Editing an antibody Fv against a putative pterin-4-alpha-carbinolamine dehydratase

The target is a putative pterin-4-alpha-carbinolamine dehydratase from Spongiibacteraceae: MSEIAALSDTEVQARLESHNEWALQGSKLYRRLVFEDFVHAFGFMTQIAIVAEKIDHHPEWANVYRTVDIYLTTHEAGGVSERDFELLEKIEHLIGDR

The starting Fv, with its heavy and light chains each numbered sequentially: VH: EVQLLESGGGVVQPGGSLRLSCAASGFTFSKYDMNWVRQAPGRGLEWVSAIGFKGDKTYYADSVKGRFTISRDNSKNTLYLQMNSLRAEDTAVYYCAKFPLDIVKSGGDDATAYWGQGTLVTVSS VL: DIVMTQSPLSLPVTPGEPASISCRSSQSLVSILGASELDWYLQKPGQSPQLLIYLVAFRYSGVPDRFSGSGSGTDFTLKISRVEAEDVGVYYCMQTLQYPFTFGQGTRLEIK

All structures and binding effects here are computed rather than measured.

Round 1 examines heavy I103Y/S106N with light F58R. Predicted binding is greatly diminished. Beforehand, heavy Ile103 in CDR-H3 rests against target Val34 and Phe35, heavy Ser106 grazes target Arg98, and light Phe58 in CDR-L2 covers target Glu21, Trp22, Ala23 and Tyr30. The variant cannot be placed reliably, so its contacts offer no explanation. The start remains the working design.

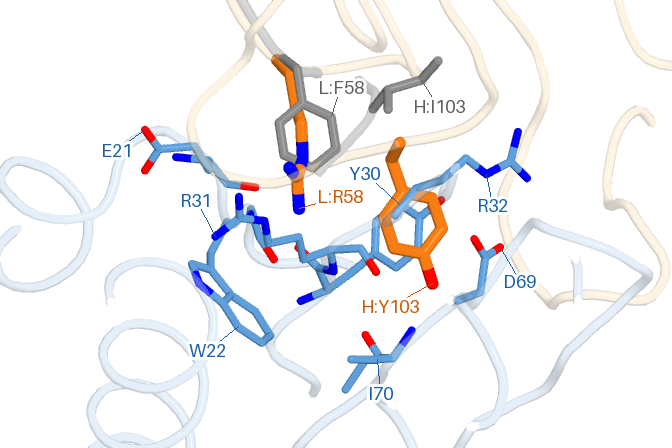
Light F58R and heavy I103Y, laid onto the earlier pose near target Trp22, Tyr30 and Arg32, with old side chains gray, new ones orange and target residues blue. The close-ups each come from a single predicted structure, whose polar contacts are dashed; some don't hold up in repeat predictions, and the text doesn't count them.

In round 2, heavy K31W is expected to raise affinity. This CDR-H1 position hydrogen-bonds to target Arg66 through its backbone both before and after, while light Ala35 loosens its hold on target Tyr30 and Tyr71. The contacts do not explain the gain, though removing a positive charge near an arginine may help. The edit is kept.

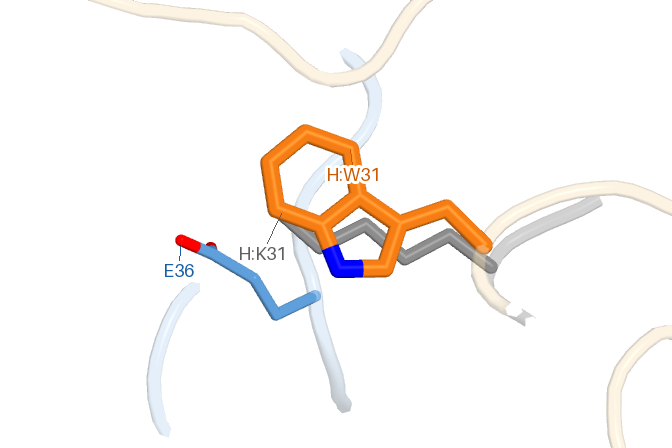
Heavy K31W beside target Glu36.

In round 3, after heavy D109T with light A35F/R59L, computed binding deteriorates sharply. Heavy Asp109 and light Arg59 have no steady partners to lose, and light Ala35 in CDR-L1 only brushes target Tyr30, Arg32, Asp69 and Tyr71. A phenyl ring might crowd that spot, but no dependable structure emerges to show it.

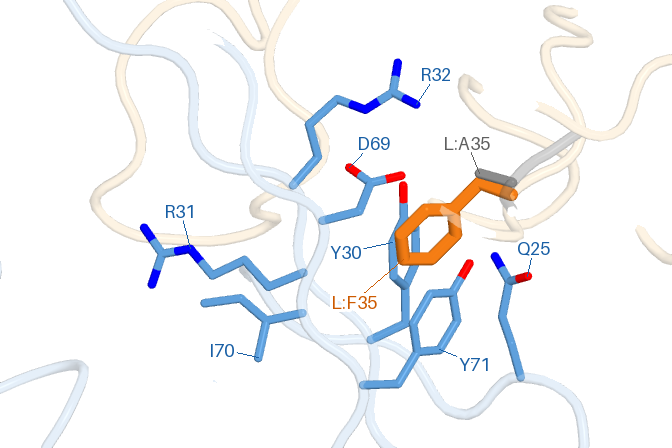
Light A35F, laid onto the earlier pose near target Tyr30, Arg32 and Tyr71.

With heavy L101A and light L33Y in round 4, predicted engagement fades badly. In the working design, heavy Leu101 touches target Val34, and light Leu33 lies across target Ala62, Asn63, Val64, Thr67 and Asp69. The variant has no trustworthy binding mode. Lost nonpolar surface at one site or added bulk at the other could be responsible.

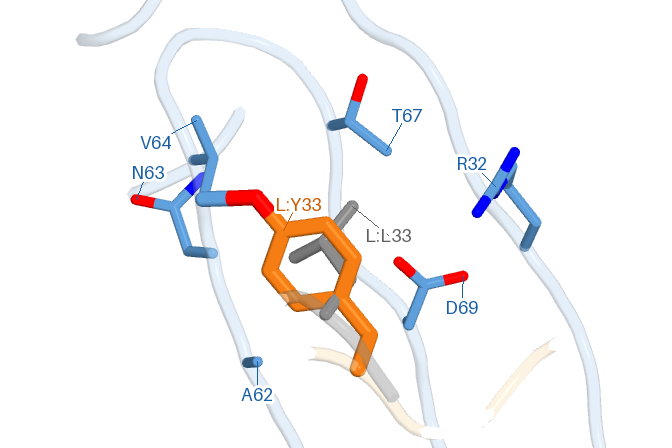
Light L33Y near target Ala62, Val64 and Asp69.

Round 5 tries light R59L alone, and binding holds steady, per the model. Neither side chain at this CDR-L2 position makes lasting contact with the target, which suggests that the loss in round 3 involves the other edits. The working design keeps its arginine.

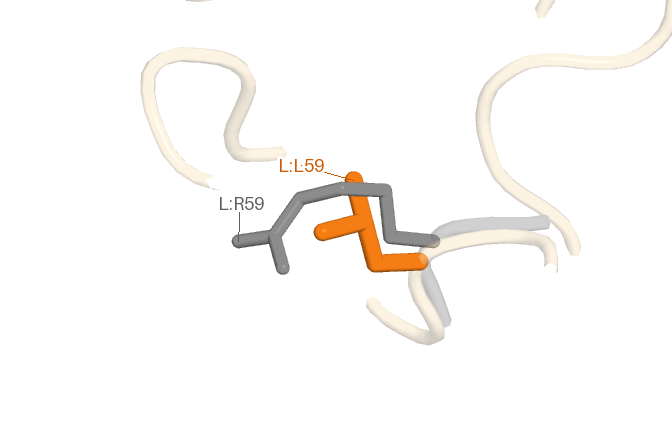
Light R59L, with no target residue close enough to draw.

When heavy D110Y and light A35I are modeled in round 6, the complex is destabilized. Heavy Tyr110 removes a like-charge pairing with target Glu21 and lies against it and Asn20. Light Ile35 reaches target Gln25 and Tyr30, and its backbone bonds to target Tyr71. These contacts look favorable and leave the loss unexplained.

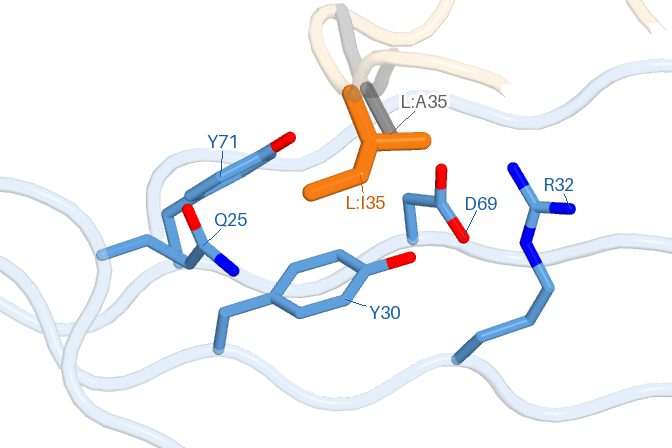
Light A35I among target Gln25, Tyr30 and Tyr71.

Round 7 examines heavy S106I with light L33H/F58Y. Predicted binding is much weakened, and no reliable pose results. Isoleucine lacks the hydroxyl with which heavy Ser106 now bonds to the backbone of target Gly96, and both light edits make packing side chains more polar. Their effects cannot be separated.

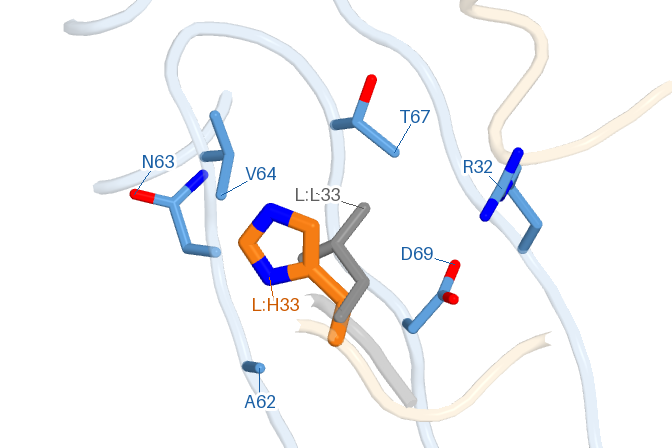
Light L33H, laid onto the earlier pose near target Ala62, Val64 and Asp69.

In round 8, light A35V/L55V is expected to lower affinity severely. Light Leu55 normally leans on target Tyr30 and Arg32, which light Ala35 also skims. Valine branches close to the backbone and may fit this shared surface poorly, but the variant's placement is too uncertain to tell.

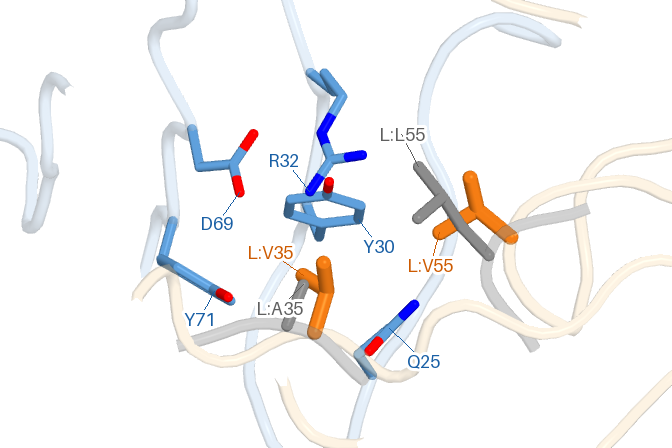
Light A35V/L55V near target Gln25, Tyr30 and Arg32.

In round 9, after light G34V/A35P, computed binding deteriorates. Light Pro35 meets target Tyr30 and Asp69, but the backbone bond from light Gly34 to target Tyr71 disappears, and light Leu33 leaves target Asn63, Val64 and Thr67. The more restricted backbone probably reshapes CDR-L1.

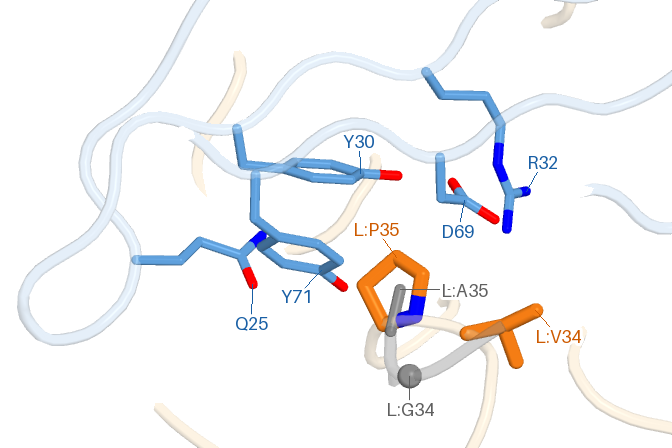
Light G34V/A35P near target Tyr30, Asp69 and Tyr71.

With heavy D102P/D109T and light F58I in round 10, predicted engagement intensifies. Where heavy Asp102 hardly reaches target Val34, proline nestles against target Arg32 and Val34 and forms a backbone-to-backbone hydrogen bond with the latter. Heavy Thr109, at a previously idle position, hydrogen-bonds to target Glu21 and Arg31. Light Ile58 retains target Glu21 and Tyr30 but gives up Trp22 and Ala23. Proline may brace CDR-H3 against the target strand, and shedding negative charge may suit the area around target Glu21, though no edit is isolated. All three are carried forward.

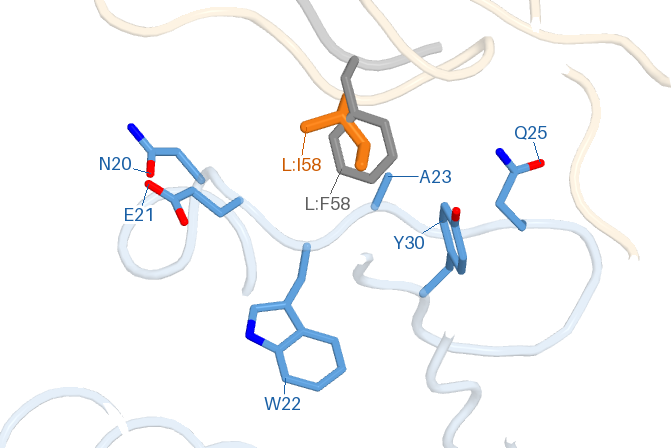
Light F58I near target Glu21, Trp22 and Tyr30.

Round 11 tries heavy P102A/S106L, and modeled binding drops steeply. Heavy Ala102 keeps the backbone bond to target Val34 but loses the ring's packing against it and Arg32. Heavy Leu106 settles on target Arg98, which serine only grazes. The proline ring may matter, or the leucine may carry its own cost.

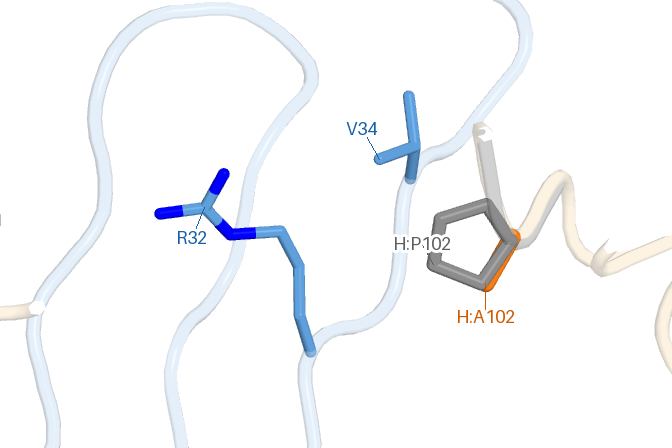
Heavy P102A beside target Arg32 and Val34.

When heavy F53Y/T109G and light I58L are modeled in round 12, the complex is destabilized. Heavy Tyr53 in CDR-H2 stays on target Arg66 and adds a hydrogen bond to target Tyr65, while light Leu58 trades target Glu21 for Trp22 and Ala23. Heavy Gly109 loses the bonds to target Glu21 and Arg31, a plausible but unproven cause.

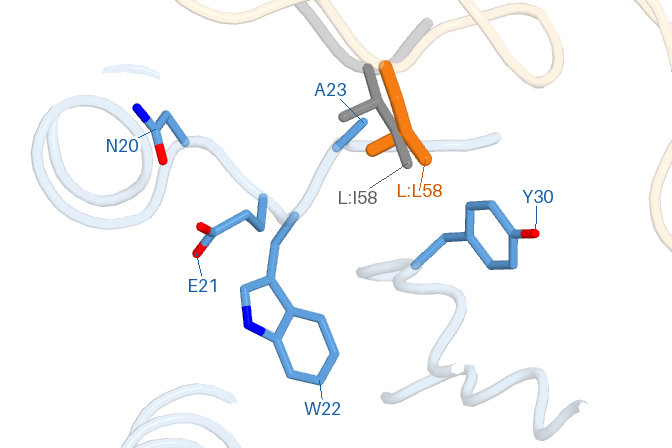
Light I58L near target Trp22, Ala23 and Tyr30.

Round 13 examines light A35F alone. Predicted binding is greatly diminished. The ring keeps alanine's contact with target Tyr30 and adds target Gln25 and Tyr71, so the contacts do not account for the loss. The loop may accommodate it only with strain.

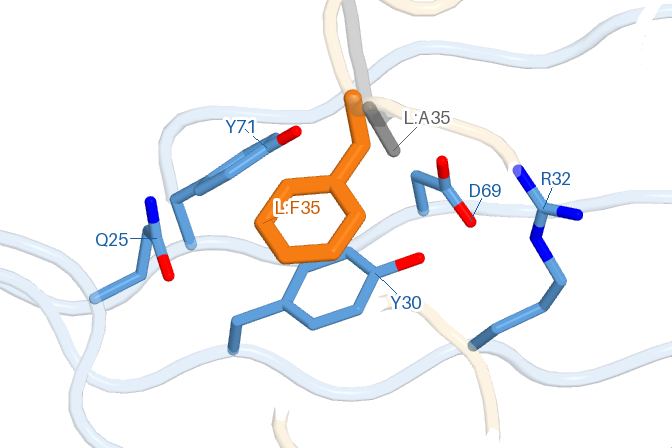
Light A35F among target Gln25, Tyr30 and Tyr71.

In round 14, light L33T/A35F is expected to raise affinity. Light Thr33 covers less surface than leucine but stays on target Ala62 and Asp69, hydrogen-bonding to the latter. Light Phe35 now lies against target Tyr30, Arg31, Arg32, Asp69 and Tyr71. Further off, heavy Trp31 gains target Glu36, and heavy Lys54 bonds to target Tyr65. Only light L33T separates this variant from the previous one, so the smaller, polar neighbor appears to let the ring seat better. Both edits join the working design.

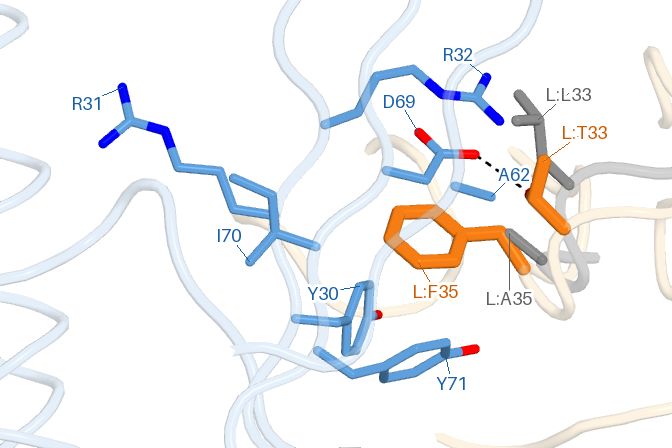
Light L33T/A35F near target Tyr30, Arg32, Ala62 and Asp69.

In round 15, after heavy I103V, computed binding remains comparable. Both side chains touch target Val34, so isoleucine's extra carbon seems to add little. The working design is unchanged.

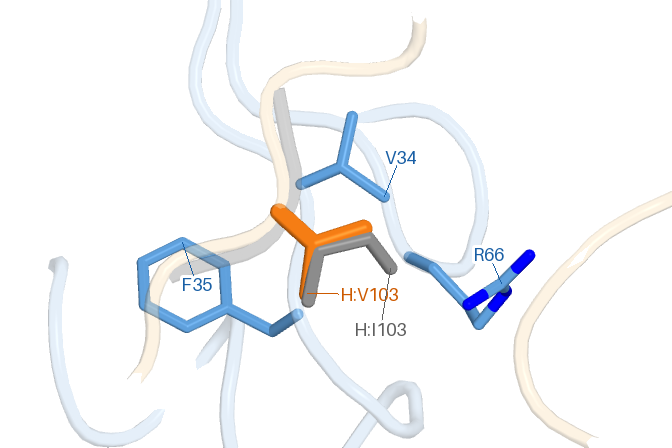
Heavy I103V near target Val34 and Phe35.

With heavy T109V and light F35Y in round 16, predicted engagement fades sharply. Heavy Val109 resembles threonine in shape but lacks its hydroxyl, and it exchanges the bonds to target Glu21 and Arg31 for contact with target Ile95. Light Tyr35 leaves target Arg31, Arg32 and Asp69 for Gln25, and CDR-L2 loses its backbone bonds to target Tyr30. Either edit could drive the loss, and neither is kept.

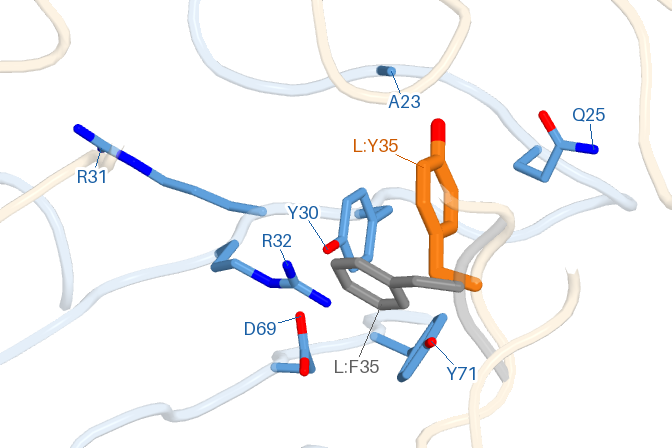
Light F35Y near target Gln25, Tyr30 and Tyr71.

The best design comes from round 14, carries heavy K31W/D102P/D109T and light L33T/A35F/F58I, and is predicted to bind far better than the start, with a confidently modeled interface: VH: EVQLLESGGGVVQPGGSLRLSCAASGFTFSWYDMNWVRQAPGRGLEWVSAIGFKGDKTYYADSVKGRFTISRDNSKNTLYLQMNSLRAEDTAVYYCAKFPLPIVKSGGTDATAYWGQGTLVTVSS VL: DIVMTQSPLSLPVTPGEPASISCRSSQSLVSITGFSELDWYLQKPGQSPQLLIYLVAIRYSGVPDRFSGSGSGTDFTLKISRVEAEDVGVYYCMQTLQYPFTFGQGTRLEIK

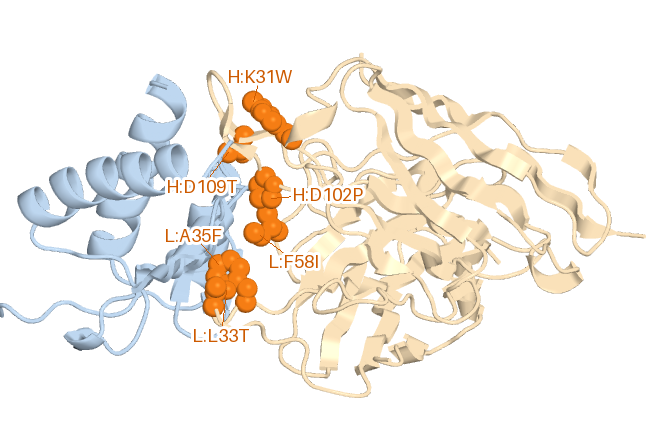
The final complex, with the target pale blue, the binder pale orange and side chains that differ from the start as orange spheres.

The predictions favor a CDR-H3 that pairs its backbone with target Val34 through heavy Pro102 and Val104, supported by aliphatic side chains at heavy 101 and 103, where the latter can be isoleucine or valine. They also favor a small hydroxyl side chain at heavy 109 for target Glu21 and Arg31, tryptophan at heavy 31 beside target Glu36, and heavy Phe53 against target Tyr65 and Arg66.

On the light chain, the favored arrangement couples Thr33, bonded to target Asp69, with Phe35 across target Tyr30 to Arg32. It retains light Gly34 for its backbone bond to target Tyr71, light Glu37 for its salt bridge to target Arg32, and nonpolar light Leu55 and Ile58 near target Tyr30.

The predictions disfavor enlarging light 35 while light 33 remains leucine. Variants with aromatic rings at light 33, larger residues at heavy 106, or heavy Thr109 stripped of its hydroxyl also fare worse, though always alongside other edits. Added contacts alone are a poor guide here, since the same side chain can fare very differently depending on its neighbor.